Researcher: The target is a bacterial SWIM zinc finger family protein, possibly a single domain of it: MDLMTFIGKSSEANIGKAIREFSFRPPRVEIVEERENLVKAYVSTSEGGNFAVMLSEDTASCGCRDNFQKGEICKHILVLVFHLIKERNP

The starting antibody Fv, numbered sequentially along each chain, is: VH: DVQLQQSGAELVRPGASVKLSCKASGYTFTNLNVHWVKQTPVHGLEWIGAIALFLNVNAYSQKFKGKATKTADKSSSTAYMELRSLTSEDSAVYYCTIEIHKQNFLLYWGQGTLVTVSS VL: DIVMTQSPKSMSMSVGERVTLSCKASENVGNDLSWYQQKPEQSPKLLIYGASNRHTGVPDRFTGSGSATDFTLTLSSVQAEDLADYYCGQKDPESFTFGAGTKLELK

Computed backbone of the complex, before any changes:
């Protein structure tokens, strides 16, 4: 799974929000399942909520309005991506 | 424990710029948030800003936007702060200090760098 | 921006006296308040984090208390080595704010 693909699909606005959230108010990420081509997690940010997020090969999903209703790569997906990059490259 | 070594004292003219350094050791540099703090007798401790090193993201106090620019070099484990367009109001001791992860406090402090701006 | 107001600005004390320092925030900051001690010619050092938690090595005579907007640092019995400037500090998500400090002096 190429985590950079999800960043590349994201808007500048959503990337900016996720970068600042992750950097200055670290979100809570609970990994439920992690395999080579699948990650399932719950993500909470400073705005609240506890969203189910899934990364599958080249597809990402989240239960938030920005992803579920608008199809965007939302800040919750990006926060999970940043979390995984940090865990895999300490 | 993190050890912070700051650059030496600076004596500079008004209008010049100065670049201060803060070398960190004893911890993974990219996992640190480096904060910069100004100290004067009149104002005490004033927060300038922070750089979150994992994603290289800056936050600035509104007062110091346009005055201070923060950068870092991962290969030398060194954070930098440049102060531009110096005036006598910029004469102060400048500290670098470390926030680890999500801790919301400043744990390790450098020894401070005295900057004196005089004509 | 959040304003942190410390009082008093200074005080003179005798060894063994009880001292209470005040820090008030202009907005509710929960428990995200820390206290710092700075002795002459030294860098600041952390005393209290999370309003009431002593950092490792801080003597039991230092007690932090309060929440939301009103915070105190209490020294139950001041010692000569406690003569210093004391600052409270608060982190908002992308900023940090200090109080103006309280100078503690020996009579």

Modeller: Every structure and effect here comes from a computed assessment of the interface, not from measurement.

Researcher: What does VH N31H/L55F do?

Modeller: It is predicted to improve binding. VH N31 only grazes target K86, whereas histidine rests against K86 and P90 and hydrogen-bonds to the N89 backbone. In CDR-H2, VH F55 keeps the leucine's contacts with target I19 and F82 and adds F22, plausibly because a broad ring suits this hydrophobic patch. Either change could be responsible, and both enter the parent sequence.

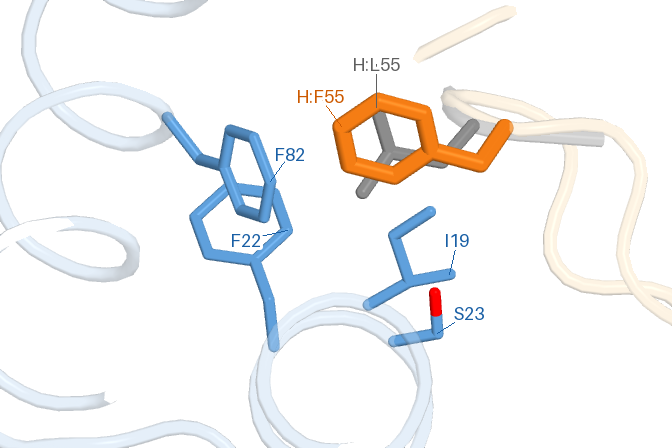
VH L55F beside target I19, F22, S23 and F82, with the old side chain gray, the new one orange and target residues blue. Dashes in these pictures mark polar contacts in a single prediction; the text goes by what most predictions agree on, which may be fewer bonds.

Researcher: And VH F54Y with VL E94Y?

Modeller: That is predicted to be very harmful, leaving no reliable pose. In the parent sequence, VH F54 lies against target F22, I85 and K86, where an added hydroxyl may fit poorly. Tyrosine also cannot reproduce VL E94's salt bridge to target R20.

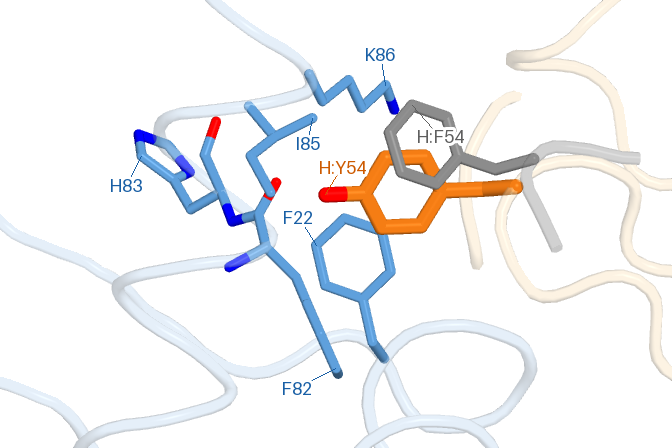
VH F54Y overlaid on the earlier pose, near target F22, I85 and K86.

Researcher: How does VH N104M with VL P93K fare?

Modeller: It is predicted to impair binding severely. VH N104 skims target P26, and VL P93 sits against target R25. Lysine there could repel the arginine, but without a trustworthy pose the cause is unclear.

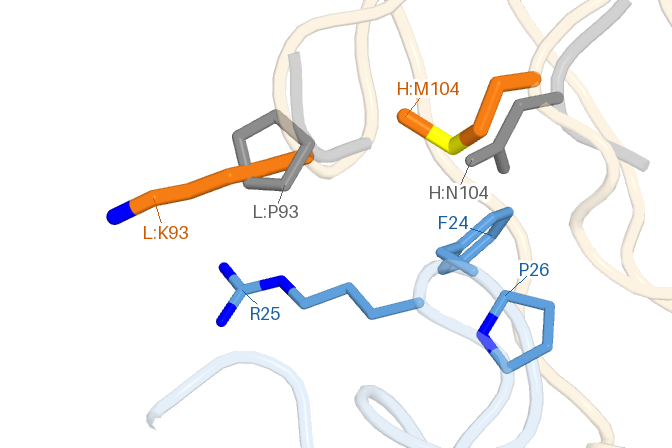
VH N104M and VL P93K overlaid on the earlier pose, near target F24, R25 and P26.

Researcher: Suppose VL P93K is paired with VH K102G instead?

Modeller: This too is predicted to be very harmful, with no dependable placement. Glycine removes the side chain that meets target P26, though suspicion falls on the shared change, VL P93K.

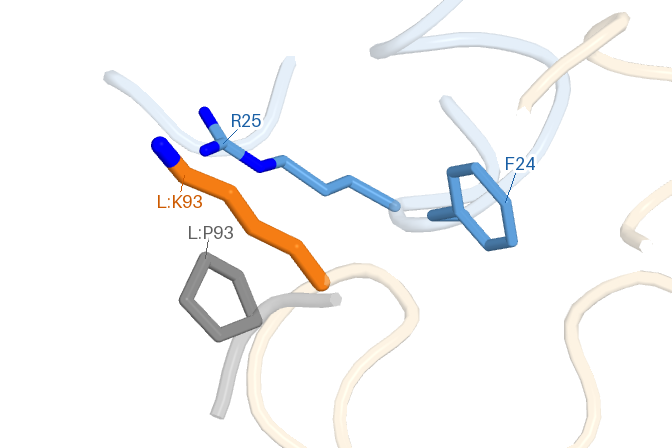
VL P93K overlaid on the earlier pose, near target F24 and R25.

Researcher: What about VH F54Y with VL P93Q/E94Q?

Modeller: The variant is predicted to impair binding greatly, and its position is uncertain. Glutamine approximates VL E94's shape but lacks the charge that pairs with target R20. The changes at VH F54 and VL P93 disturb other contacts, so I cannot assign blame.

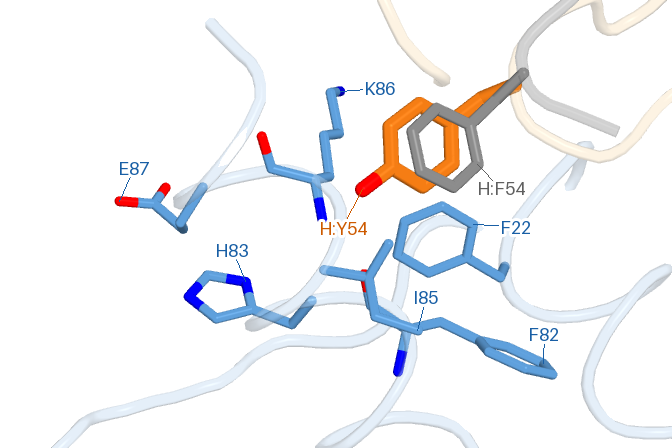
VH F54Y overlaid on the earlier pose, near target F22, F82, I85 and K86.

Researcher: And VH K102G/N104M together with VL P93K?

Modeller: The combination is predicted to be very harmful, again without a credible pose. It alters the residues facing target R25 and P26 all at once.

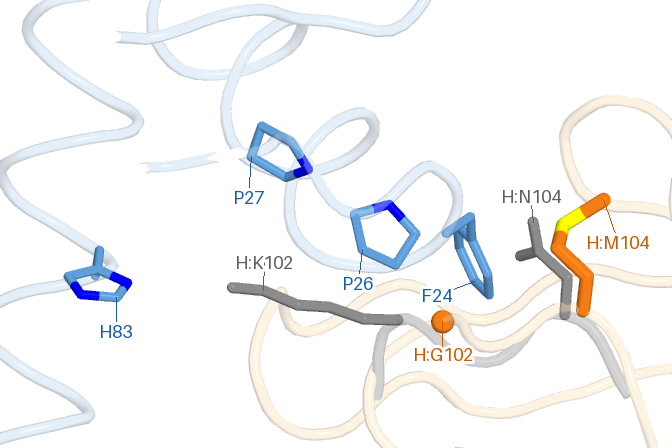
VH K102G/N104M overlaid on the earlier pose, near target F24, P26 and P27.

Researcher: What does VH K102G/N104M do alone?

Modeller: That pair is predicted to be helpful, and joins the parent sequence. Glycine mostly gives up target P26, while methionine takes over, its flexible nonpolar chain a plausible match for the proline ring. VH H101 gains contact with target S23, although VH F54 loses I85. The comparison also identifies VL P93K as the damaging change in the previous variant.

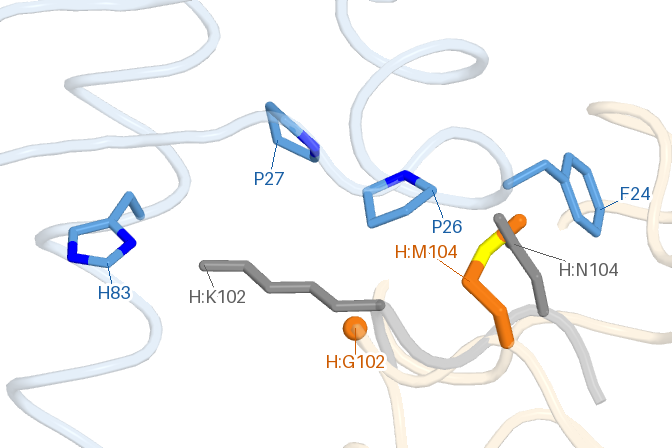
VH K102G/N104M near target F24, P26, P27 and H83.

Researcher: How about VH F55N with VL E94L?

Modeller: It is predicted to impair binding badly, with no settled pose. A small polar residue replaces the ring against target I19, F22 and F82. Leucine, meanwhile, cannot make VL E94's salt bridges, which now involve target R25 as well as R20.

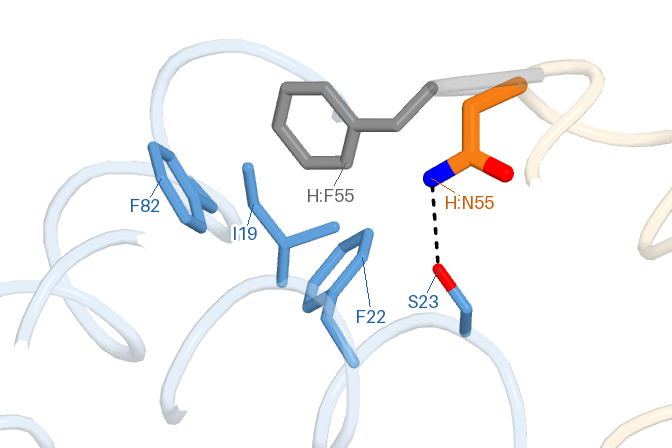
VH F55N near target I19, F22, S23 and F82.

Researcher: And VH F55V/M104Q with VL P93W?

Modeller: This is predicted to be very harmful, and the model cannot place it reliably. Valine has less reach into the target's hydrophobic patch, glutamine brings polarity to target P26, and tryptophan may crowd target R25. Any of these could matter.

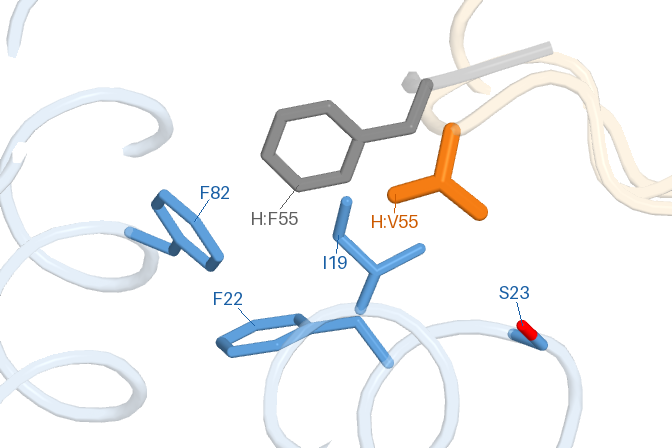
VH F55V near target I19, F22, S23 and F82.

Researcher: What happens with VH F55Y/G102S and VL K91F?

Modeller: The set is predicted to impair binding sharply, leaving the arrangement uncertain. Tyrosine adds a hydroxyl to a nonpolar contact, serine restricts the loop near target P26, and phenylalanine may disrupt VL K91's hydrogen bond to the target F24 backbone.

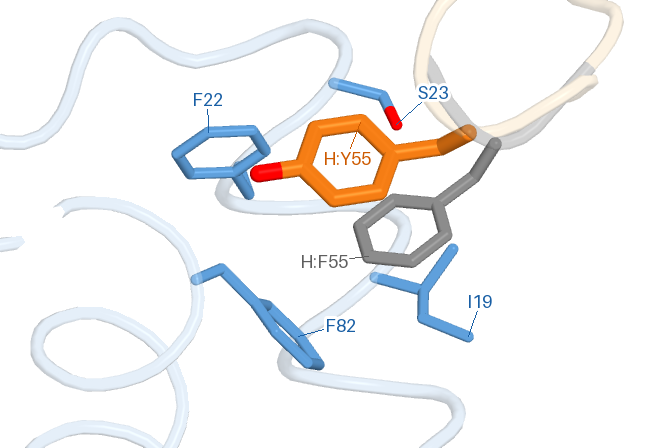
VH F55Y overlaid on the earlier pose, near target I19, F22 and F82.

Researcher: And VH N56I with VL D92S?

Modeller: It is predicted to be harmless, with no real gain. Neither position touches the target consistently, before or after. The parent sequence stays as it is.

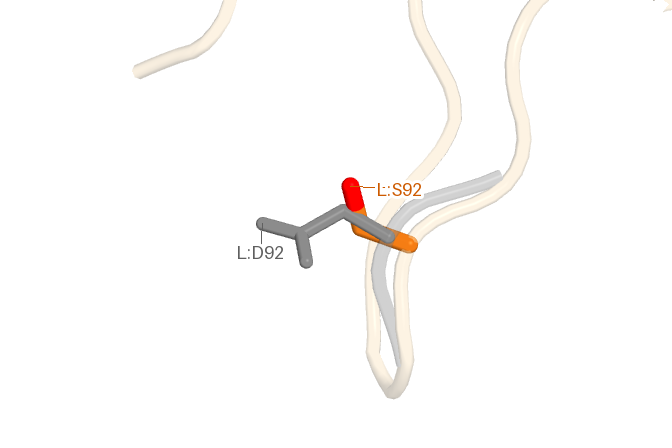
VL D92S, with no target residue close enough to draw.

Researcher: What about VH F55L with VL E94T?

Modeller: That is predicted to be very harmful, with no convincing pose. Leucine at VH 55 already fits the starting design, so I suspect the loss of VL E94's salt bridges to target R20 and R25, though this variant does not isolate it.

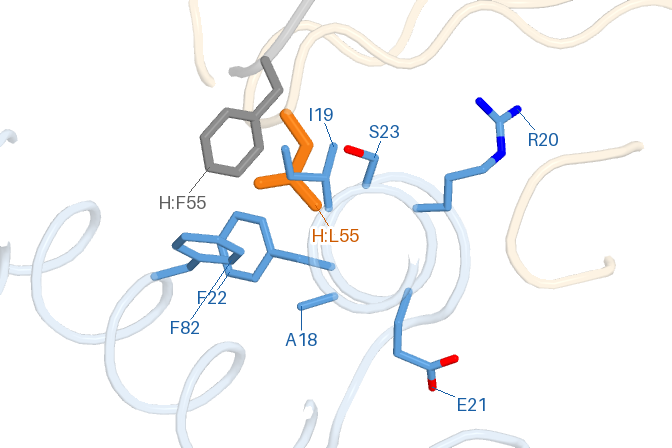
VH F55L overlaid on the earlier pose, near target I19, F22 and F82.

Researcher: How does VH N56I with VL D92S/P93K come out?

Modeller: It is predicted to improve binding, and becomes the parent sequence. VL S92 only brushes target R25, VL K93 brushes F24 and R25, and VH I56 makes no lasting contact. The gains appear elsewhere: VH V57 reaches target R20, VH H101 reaches P26, and VH M104 reaches R25.

So VL P93K helps alongside VH N56I and VL D92S, yet harms without them. Perhaps lysine beside serine lets CDR-L3 settle differently than lysine beside aspartate, but the contacts do not establish why.

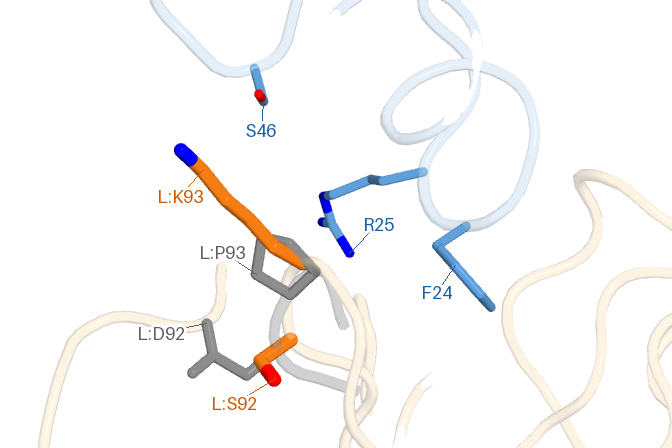
VL D92S/P93K near target F24, R25 and S46.

Researcher: And VH F54L/H101Q?

Modeller: This is predicted to impair binding greatly. Leucine keeps target F22 but loses I85 and K86. Glutamine preserves the histidine's hydrogen bonds to target K86 and the F22 backbone, but not its packing against F22, S23 and P26. VH F55 also loses target F22, and VH M104 loses P26. I infer that ring packing matters here beyond the hydrogen bonds.

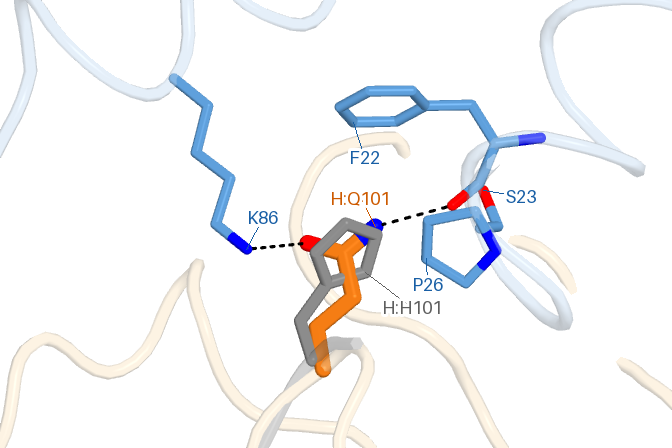
VH H101Q near target F22, S23, P26 and K86.

Researcher: What about VH A52F/H101L with VL S92D?

Modeller: It is predicted to be very harmful, with no reliable placement. Phenylalanine may be too bulky where VH A52 meets target S23 and F24, and leucine lacks histidine's hydrogen-bonding groups. Aspartate also returns beside VL K93, a pairing that fares poorly in earlier variants.

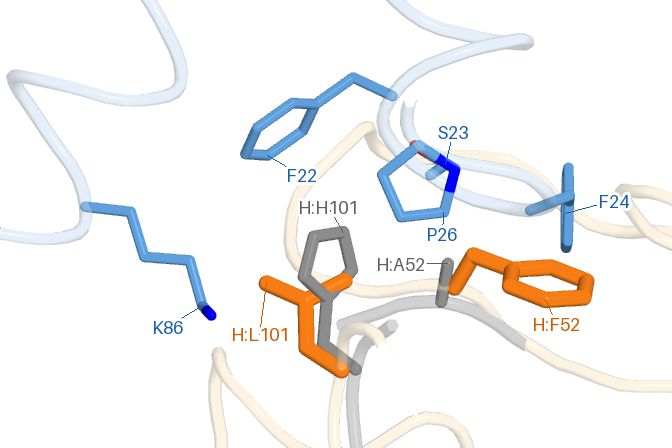
VH A52F/H101L overlaid on the earlier pose, near target F22, S23, F24 and K86.

Researcher: And VH H101R with VL D32G/E94Y?

Modeller: The variant is predicted to impair binding severely, and yields no dependable pose. It removes the acids that pair VL D32 with target R25 and VL E94 with target R20, while arginine brings positive charge toward target K86.

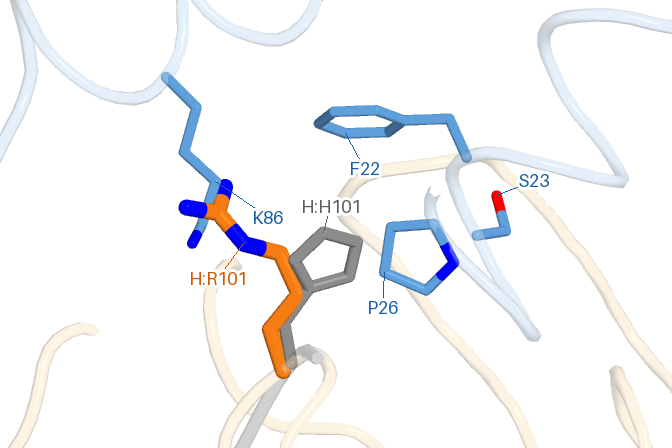
VH H101R overlaid on the earlier pose, near target F22, S23, P26 and K86.

Researcher: How does VH A50F with VL S92D fare?

Modeller: It is predicted to be very harmful, and its pose is uncertain. VH A50 lies just within reach of target F24, perhaps leaving no room for a ring. Restoring aspartate beside VL K93 is another possible cause.

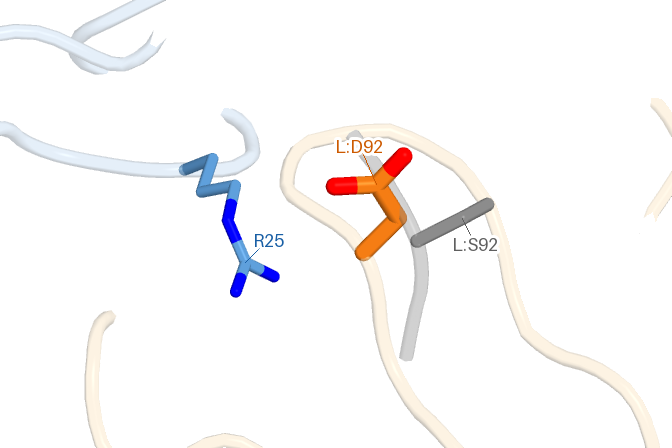
VL S92D overlaid on the earlier pose, near target R25.

Researcher: Which design is best overall?

Modeller: The one carrying VH N31H/L55F/N56I/K102G/N104M and VL D92S/P93K. It is predicted to bind far better than the start, with moderate confidence in its interface.

Its sequence is: VH: DVQLQQSGAELVRPGASVKLSCKASGYTFTHLNVHWVKQTPVHGLEWIGAIALFFIVNAYSQKFKGKATKTADKSSSTAYMELRSLTSEDSAVYYCTIEIHGQMFLLYWGQGTLVTVSS VL: DIVMTQSPKSMSMSVGERVTLSCKASENVGNDLSWYQQKPEQSPKLLIYGASNRHTGVPDRFTGSGSATDFTLTLSSVQAEDLADYYCGQKSKESFTFGAGTKLELK

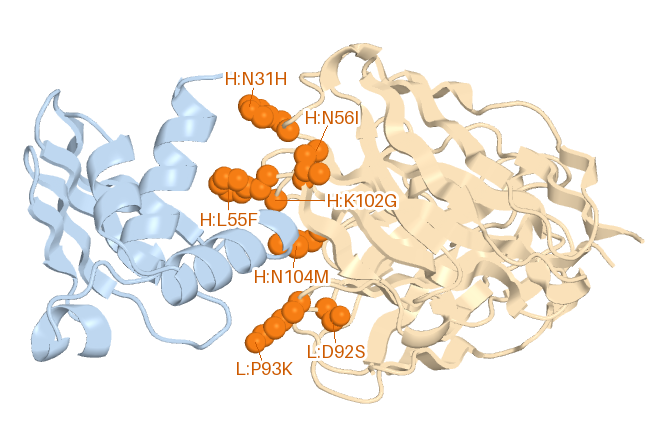
The final complex, with the target pale blue, the binder pale orange and changed side chains as orange spheres.

Researcher: What does this target want from a binder?

Modeller: The predictions favor phenylalanines at VH 54 and 55 against the target's helical patch of I19, F22, F82 and I85, with small residues at VH 50 and 52 near target F24. They favor histidines that both pack and hydrogen-bond, at VH 31 by target K86, N89 and P90 and at VH 101 by target F22 and K86. Target P26 suits VH M104, accompanied by G102. Acids at VL 32 and 94 complement target R25 and R20, while VH N33, VH N58 and VL K91 hydrogen-bond to the target backbone.

The predictions argue against removing those acids, shrinking the rings or adding hydroxyls to them, and placing VL K93 beside D92. Since changes come in groups, most single-position preferences remain inferences.